Designing a minibinder against a Chloroflexota galactokinase

The target is a galactokinase from Chloroflexota, an enzyme that phosphorylates galactose. The site is a mostly helical surface, bordered by strands and loops, that mixes nonpolar side chains with polar and charged ones.

Target sequence, possibly one domain of the protein: MSVRDIVLKTFQESFGEAPTLLARAPGRVNLIGEHTDYNDGFVLPAAIDRAVYVAASPRDDDRVSIVSVDFKGKTTFSLDELDDPDLPPWSKYPRGALWWLDEQGHILPGFNAVIGGDIPVGAGLSSSAAVEVVMIELGLALVGAEMSQTEKALGGVEVEHKFIGMPCGVMDQMASALGVANHALLIDCRSLEATPVPLPRGVSIVIMDTAKQRGLVDSEYAKRREQCEEAAEILEVEALRDATREQVEAARQQLGDVLYRRAKHVVSEDLRVQATIMALRANSLKTVGQALRESHASLRDDYEVSCYELDVIADIANQQPGCYGARMTGGGFGGCAVALVADEAVEAFVKSVGPAYTQKTKLTPQLYVCQAAAGSGVETL

Starting binder, 65 residues long: MEESWEEMVKLYVEYLLNDDKEAFDKFMEQAKEAGISEDELLEMFKSQNVNLDEYILKKIDEYYS

Here is the predicted structure of the unmutated complex.
Amino acid sequence: MSVRDIVLKTFQESFGEAPTLLARAPGRVNLIGEHTDYNDGFVLPAAIDRAVYVAASPRDDDRVSIVSVDFKGKTTFSLDELDDPDLPPWSKYPRGALWWLDEQGHILPGFNAVIGGDIPVGAGLSSSAAVEVVMIELGLALVGAEMSQTEKALGGVEVEHKFIGMPCGVMDQMASALGVANHALLIDCRSLEATPVPLPRGVSIVIMDTAKQRGLVDSEYAKRREQCEEAAEILEVEALRDATREQVEAARQQLGDVLYRRAKHVVSEDLRVQATIMALRANSLKTVGQALRESHASLRDDYEVSCYELDVIADIANQQPGCYGARMTGGGFGGCAVALVADEAVEAFVKSVGPAYTQKTKLTPQLYVCQAAAGSGVETL
Amino acid sequence: MEESWEEMVKLYVEYLLNDDKEAFDKFMEQAKEAGISEDELLEMFKSQNVNLDEYILKKIDEYYS
Repeated sequence: MSVRDIVLKTFQESFGEAPTLLARAPGRVNLIGEHTDYNDGFVLPAAIDRAVYVAASPRDDDRVSIVSVDFKGKTTFSLDELDDPDLPPWSKYPRGALWWLDEQGHILPGFNAVIGGDIPVGAGLSSSAAVEVVMIELGLALVGAEMSQTEKALGGVEVEHKFIGMPCGVMDQMASALGVANHALLIDCRSLEATPVPLPRGVSIVIMDTAKQRGLVDSEYAKRREQCEEAAEILEVEALRDATREQVEAARQQLGDVLYRRAKHVVSEDLRVQATIMALRANSLKTVGQALRESHASLRDDYEVSCYELDVIADIANQQPGCYGARMTGGGFGGCAVALVADEAVEAFVKSVGPAYTQKTKLTPQLYVCQAAAGSGVETL
Repeated sequence: MEESWEEMVKLYVEYLLNDDKEAFDKFMEQAKEAGISEDELLEMFKSQNVNLDEYILKKIDEYYS
């Protein structure tokens, strides 16, 4: 039974009626373009065929009842109690989305809802962003308001920044809201333009969770941002997106070794995103694979955000028949890698990568075979 | 015609990934040999959603001047 069907069935069981709305928002994976977003550069995520679903019906009062399939819990609260610290922690993201809609001037009704999803939790596939976006979709449908997909994504970013209190870029919410089936999404992180780029047929996205826990990541991430800002100042550009390879090389002595390598990564990574979209349009998966491998090497050697476990799983994946290329994905220091694998090779790939990785690392990885999926939406039932 | 653009794309991608300046020079030679004007070349890049930085724009202008 799909998670969609489970959510619908649980709504009937929990509230004794059929829901009138069903909202959906997918998770995402970044195919290439890492540590470019806070440098005003380019990222190339795909929304994946793992999603969060919310089934709902309006109430006649101001009460909200949410049942979580995944946390096996229920909470009931008033719309004027959104920031009550005694409410279950799992409800904070739904509450944040409702808070944001209220801040935009919408007068929400009470409603009954069931929420559930199949995005692997803790794998860095943006389940929290999907919850923000799906709840915004739901709330807009409840009040009969319309909003562009970009505005829904930025609403989710606002929830994360102001209600949750976590800094984030725009990629996760943008990919969740704006994804297109069988396409990657080229995002210009300065202009917020999003352009779908077709993915070739016969290719699967395989996400490989290393099971390596990420430690000290926040401090290392802040350090990289500071180094990029310092490099941009030395290069006399607004952001590293505006620098060229030639400028970075000419300023090597002035930058010093560390800032030179950070700037070199960001500038070349933006070029790798450009090369990847051209190669995808030309159906040259061999060239896409080269860009993925070179991105991983740059993240390992110049940006220094990889780790042994990411290097091992990417190396194993890159040696498999039918794998076009693999790289770490996300901020690094653990987490996931991503591979593009020919459909006919996926079964053998999955069977080979896991044991080989465990032999070298003593960790048990999780592999998720995905396809690029459509972005968020809501339907009337 | 479409075949010459495809070869030119391969050369440009080689430049992007490996900083292969000889590939870039060949890309520009093929554009000029095909009679592609600077404006036509820039429009071809735009249609592909290719972002051209100031260095590349300057080099393209120098080849056509």

On the target, Leu271, Gln274, Ala275, Ile277, Met278 and Arg281 lie along a helical stretch, with Thr244, Arg245 and Glu246 nearby and strands supplying Phe42 and Thr195. Every structure and binding outcome here is a computed prediction, not a measurement. Each round makes one swap in the reference, meaning the best design so far, which at first is the starting binder.

Round 1. Binder Asp20 sits in the loop after helix 1 and has no lasting contact with the target. What happens on changing aspartate 20 to serine?

Result: The predicted effect is negative, and the reference stays. Serine makes no lasting contact either, but the interface shifts elsewhere. Binder Gln48 gains a hydrogen bond to target Arg281, while binder Val50 leaves target Met278 and binder Asn51 loses target Phe42 and Gln274. The loop may help position the binder, though local contacts do not explain how.

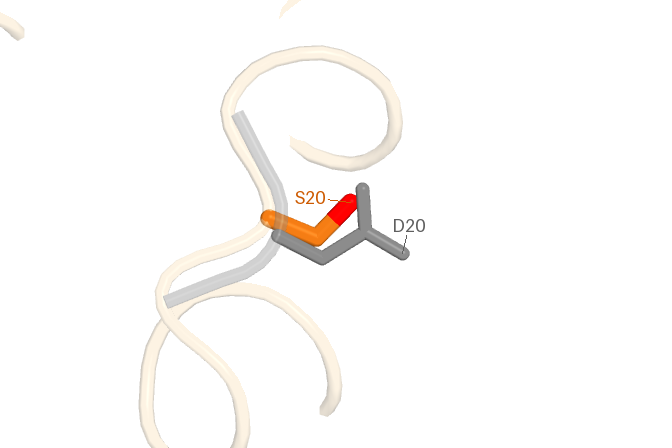
Aspartate 20 to serine, with the old side chain gray and the new one orange; target residues, blue in these close-ups, are too distant to be drawn here. The close-ups each come from a single predicted structure, whose polar contacts are dashed; the text goes by what most predictions agree on, which may be fewer bonds.

Round 2. Binder Leu16, in helix 1, rests against target Leu271, Gln274 and Ala275, and forms a backbone hydrogen bond with target Arg245. How does the design fare with leucine 16 to tryptophan?

Result: The predicted effect is strongly negative, so leucine stays. The variant cannot be placed reliably on the target, leaving no new contacts to read. A rigid double ring is probably too large for the space that leucine fills.

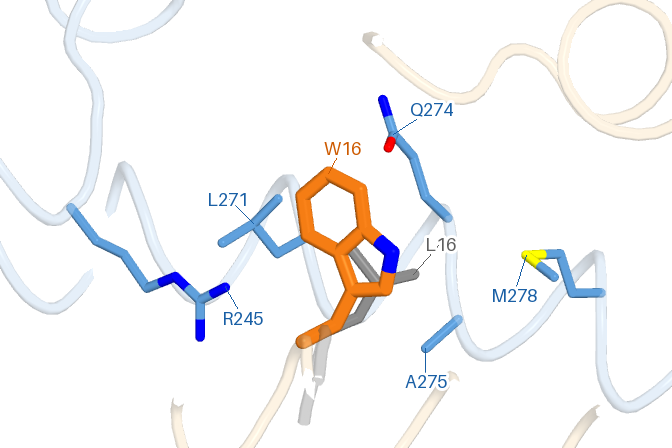
Leucine 16 to tryptophan, with target Arg245, Leu271, Gln274, Ala275 and Met278.

Round 3. Binder Tyr15, also in helix 1, meets the target through a backbone hydrogen bond with Arg245. What follows from tyrosine 15 to glutamine?

Result: This swap has a large negative predicted effect and is dropped. No dependable binding arrangement emerges. Glutamine has the same backbone atoms as tyrosine, so the hydrogen bond alone does not explain the loss, and the side chain presumably has a role of its own.

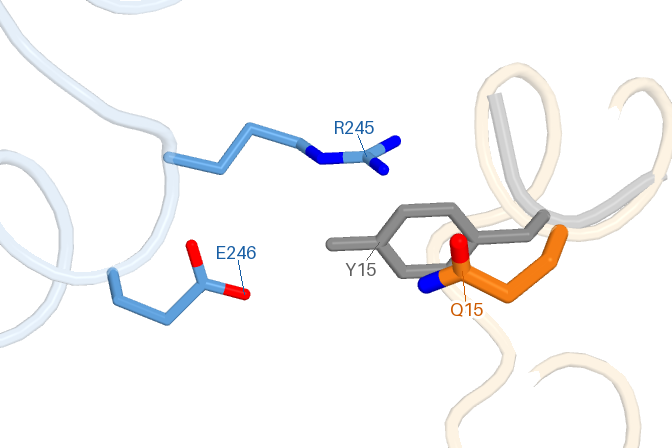
Tyrosine 15 to glutamine, with the variant overlaid on the earlier design's pose beside target Arg245 and Glu246.

Round 4. The same binder tyrosine, with its backbone bond to target Arg245, can give way to a charged residue. What does tyrosine 15 to aspartate do?

Result: The predicted effect is sharply negative, and tyrosine remains. The binder's position is again uncertain. An acid could in principle pair with target Arg245, but target Glu246 is also nearby, and aspartate is short and poorly suited to helices. Like glutamine, it also removes the ring.

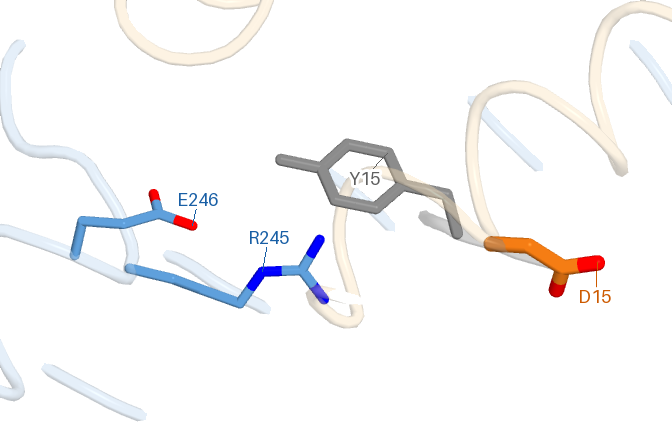
Tyrosine 15 to aspartate, with the variant superimposed on the earlier design's pose near target Arg245 and Glu246.

Round 5. A branched, nonpolar side chain offers different chemistry at this backbone contact with target Arg245. How does tyrosine 15 to isoleucine compare?

Result: The reference stands, because the predicted effect is heavily negative, with no trustworthy placement. Polar, acidic and aliphatic replacements all fare badly, which suggests that tyrosine's size or flat ring matters. It might brace the binder's own fold, but the target contacts cannot settle that.

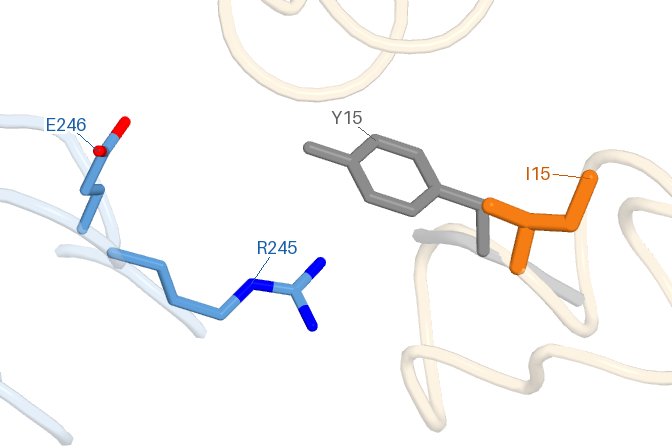
Tyrosine 15 to isoleucine, shown with target Arg245 and Glu246.

Round 6. Binder Leu16 lies against target Leu271, Gln274 and Ala275 and has its backbone bond to Arg245. What is the effect of leucine 16 to phenylalanine?

Result: It is predicted to be strongly negative, and the swap is discarded. The model finds no convincing way to seat the binder. Phenylalanine is nonpolar like leucine and smaller than tryptophan, so even a single flat ring seems to be a poor fit.

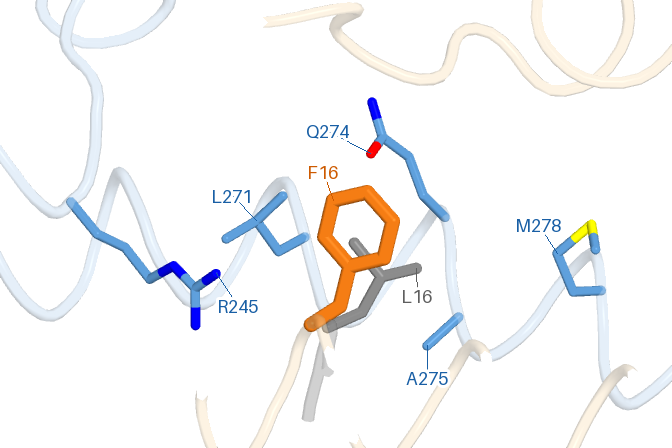
Leucine 16 to phenylalanine, among target Arg245, Leu271, Gln274, Ala275 and Met278.

Round 7. Among binder Leu16's partners, target Gln274 and Arg245 have polar groups, while Leu271 and Ala275 are nonpolar. What comes of leucine 16 to tyrosine?

Result: Another large negative predicted effect leaves leucine in place, and the variant's binding geometry is unresolved. The hydroxyl offers no rescue. With all three aromatics behaving alike, the likeliest reading is that this spot needs leucine's compact, branched shape.

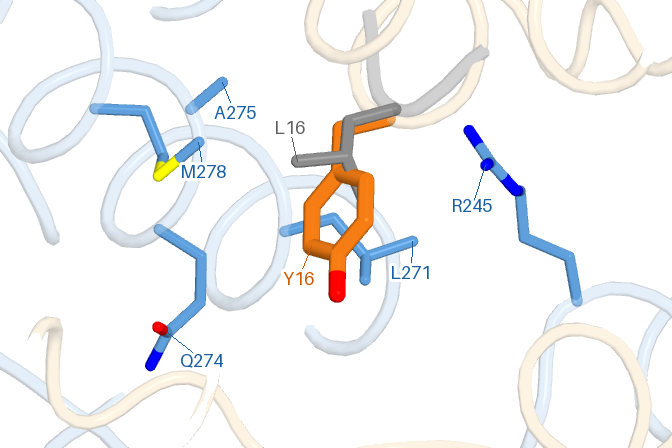
Leucine 16 to tyrosine, surrounded by target Arg245, Leu271, Gln274, Ala275 and Met278.

Round 8. Binder Asn51, in the loop between helices 3 and 4, touches target Phe42 and forms a backbone hydrogen bond with target Gln274. How does asparagine 51 to tyrosine turn out?

Result: The predicted effect is positive, and this variant becomes the reference. Tyr51 keeps both interactions, although binder Leu16 loses touch with target Leu271. A ring probably offers target Phe42 a broader packing surface than a small amide does, improving an existing contact.

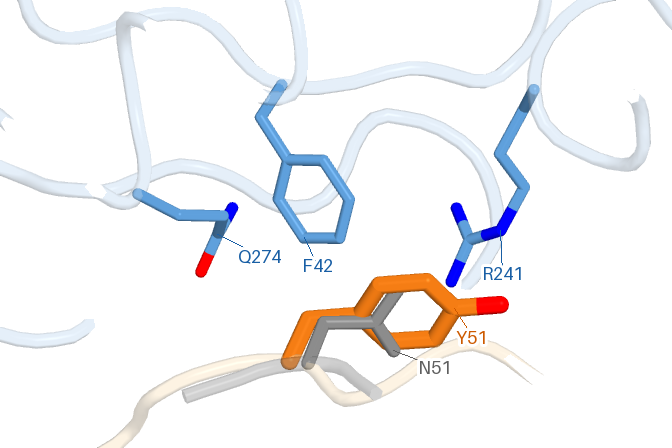
Asparagine 51 to tyrosine, with target Phe42, Arg241 and Gln274.

Round 9. Binder Tyr12, in helix 1, leans on target Met278. What happens with tyrosine 12 to phenylalanine?

Result: Here the predicted effect is positive, so the reference now carries both Phe12 and Tyr51. The ring still meets target Met278. Binder Val9 gains contact with target Ala282, while binder Lys21 loses its salt bridge to target Glu246. Methionine packs well against aromatic rings, and removing the hydroxyl may avoid the cost of burying a polar group beside it.

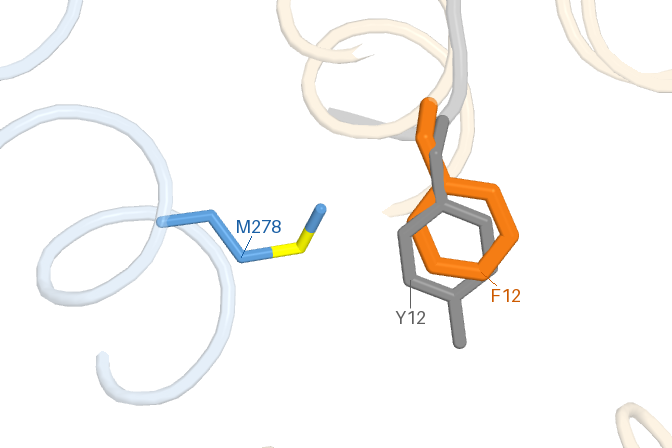
Tyrosine 12 to phenylalanine, next to target Met278.

Round 10. Binder Met28, in helix 2, has no consistent partner on the target. What does methionine 28 to isoleucine bring?

Result: The predicted effect is neutral, and methionine is kept. Isoleucine also stays clear of the target. Binder Lys21 regains its salt bridge and packs against target Glu246, binder Val13 trades target Thr287 for Met278, and binder Val9 loses target Ala282. These shifts may cancel out, or simply matter little.

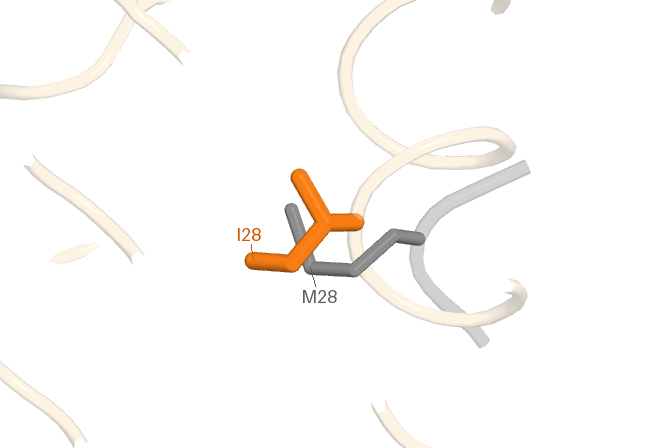
Methionine 28 to isoleucine, with no target residue near enough to be shown.

Round 11. In the current reference, binder Tyr51 packs against target Phe42 and Gln274 and has a backbone hydrogen bond with the latter. How does tyrosine 51 to phenylalanine fare?

Result: There is no appreciable predicted effect, so tyrosine stays. Phenylalanine reproduces the same contacts, which suggests that the ring does the work and the hydroxyl is dispensable.

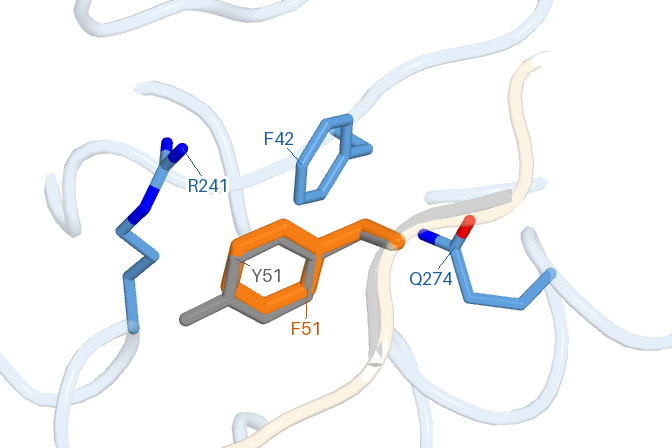
Tyrosine 51 to phenylalanine, beside target Phe42, Arg241 and Gln274.

Round 12. A smaller, more polar ring can also take the place of binder Tyr51 against target Phe42 and Gln274. What follows from tyrosine 51 to histidine?

Result: The predicted effect is again neutral, leaving the reference unchanged. Histidine keeps the contact with target Phe42 and the backbone bond to Gln274, but no longer packs against that glutamine. Since three different rings perform similarly and asparagine less well, a flat ring facing Phe42 appears to be the useful feature.

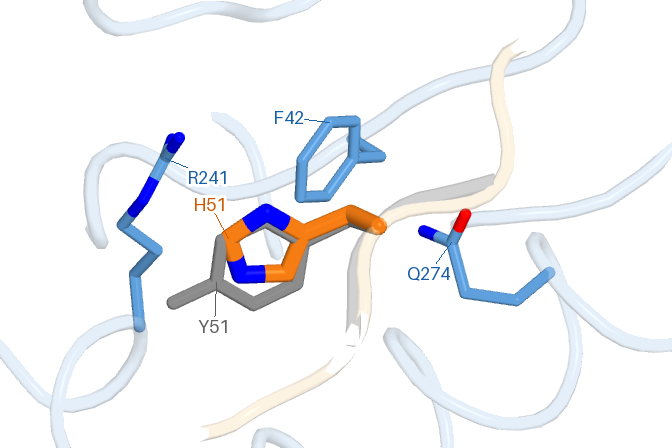
Tyrosine 51 to histidine, near target Phe42, Arg241 and Gln274.

Round 13. Binder Val9, in helix 1, touches target Met278 and Ala282. What is the outcome of valine 9 to isoleucine?

Result: With a negligible predicted effect, the swap is not adopted. Isoleucine holds target Met278 but loses Ala282. Binder Val13 picks up target Met278, and the salt bridge from binder Lys21 to target Glu246 returns. The position seems to accept either branched side chain, with no reward for the extra carbon.

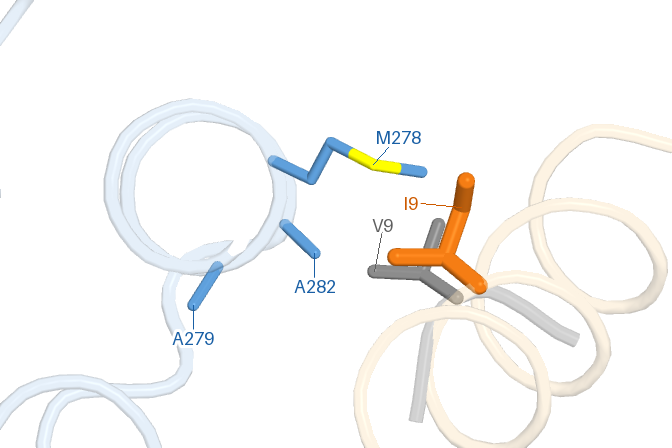
Valine 9 to isoleucine, with target Met278, Ala279 and Ala282.

Round 14. Binder Gln48, in helix 3, lies against target Arg281 and forms a backbone hydrogen bond with it. How does glutamine 48 to methionine compare?

Result: The predicted effect is neutral, and glutamine remains. Methionine preserves both interactions and reaches target Met278, as does binder Val13. The glutamine's amide therefore seems inessential, and more contacts need not mean stronger predicted binding.

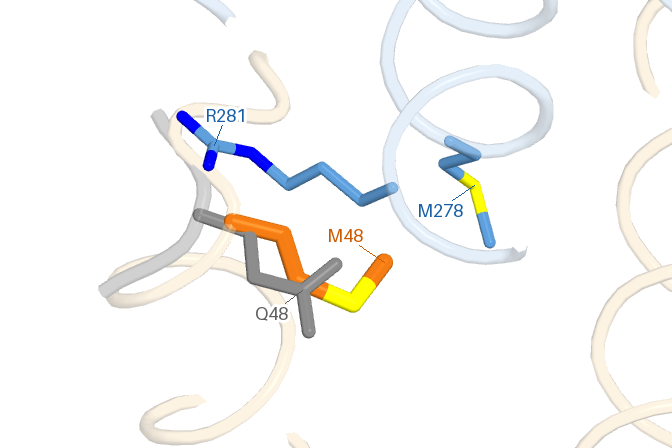
Glutamine 48 to methionine, alongside target Met278 and Arg281.

Round 15. Binder Val50, in the loop after helix 3, nestles against target Ile277 and Met278. What does valine 50 to serine do?

Result: The predicted effect is strongly negative, so valine stays. Serine finds no stable partner on the target. Binder Asn49 also loses target Thr195, and binder Asp53 loses target Thr244. Valine probably anchors this loop on a nonpolar patch that a small, polar side chain cannot cover.

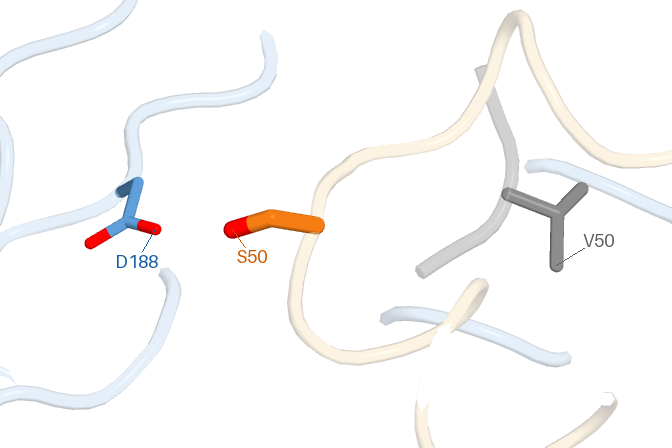
Valine 50 to serine, with the old binder overlaid on the new pose and target Asp188 drawn.

The best design overall is the reference from round 9, combining asparagine 51 to tyrosine with tyrosine 12 to phenylalanine. Its predicted binding is far better than the starting binder's, and its interface is modelled with confidence.

Its sequence: MEESWEEMVKLFVEYLLNDDKEAFDKFMEQAKEAGISEDELLEMFKSQNVYLDEYILKKIDEYYS

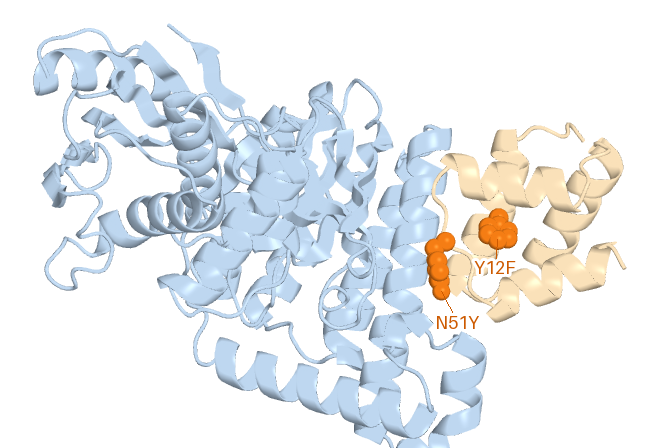
The whole final complex, with the target pale blue, the binder pale orange and the side chains that differ from the start shown as orange spheres.

For this target, the predictions favor nonpolar cover around its Met278. Phenylalanine suits binder position 12, valine or isoleucine suits 9, and binder Val50 covers target Ile277 as well, with binder Phe45 also touching the methionine. Along the binder's first helix, Leu16 fits against target Gln274 and Ala275, while Val13 and Leu17, neither of them varied, extend the packing to target Thr287 and Ala291, respectively. At binder position 51, the predictions favor a ring against target Phe42, whether tyrosine, phenylalanine or histidine.

Polar contacts frame this core. Target Arg245 has backbone hydrogen bonds with binder Tyr15 and Leu16 and a salt bridge with binder Asp19. Target Arg281 bonds with binder Asn49 and the backbone at position 48, where glutamine and methionine serve about equally. The predictions argue against aromatics at binder position 16, against giving up Tyr15 for glutamine, aspartate or isoleucine, and against serine at 50 or, less severely, at 20.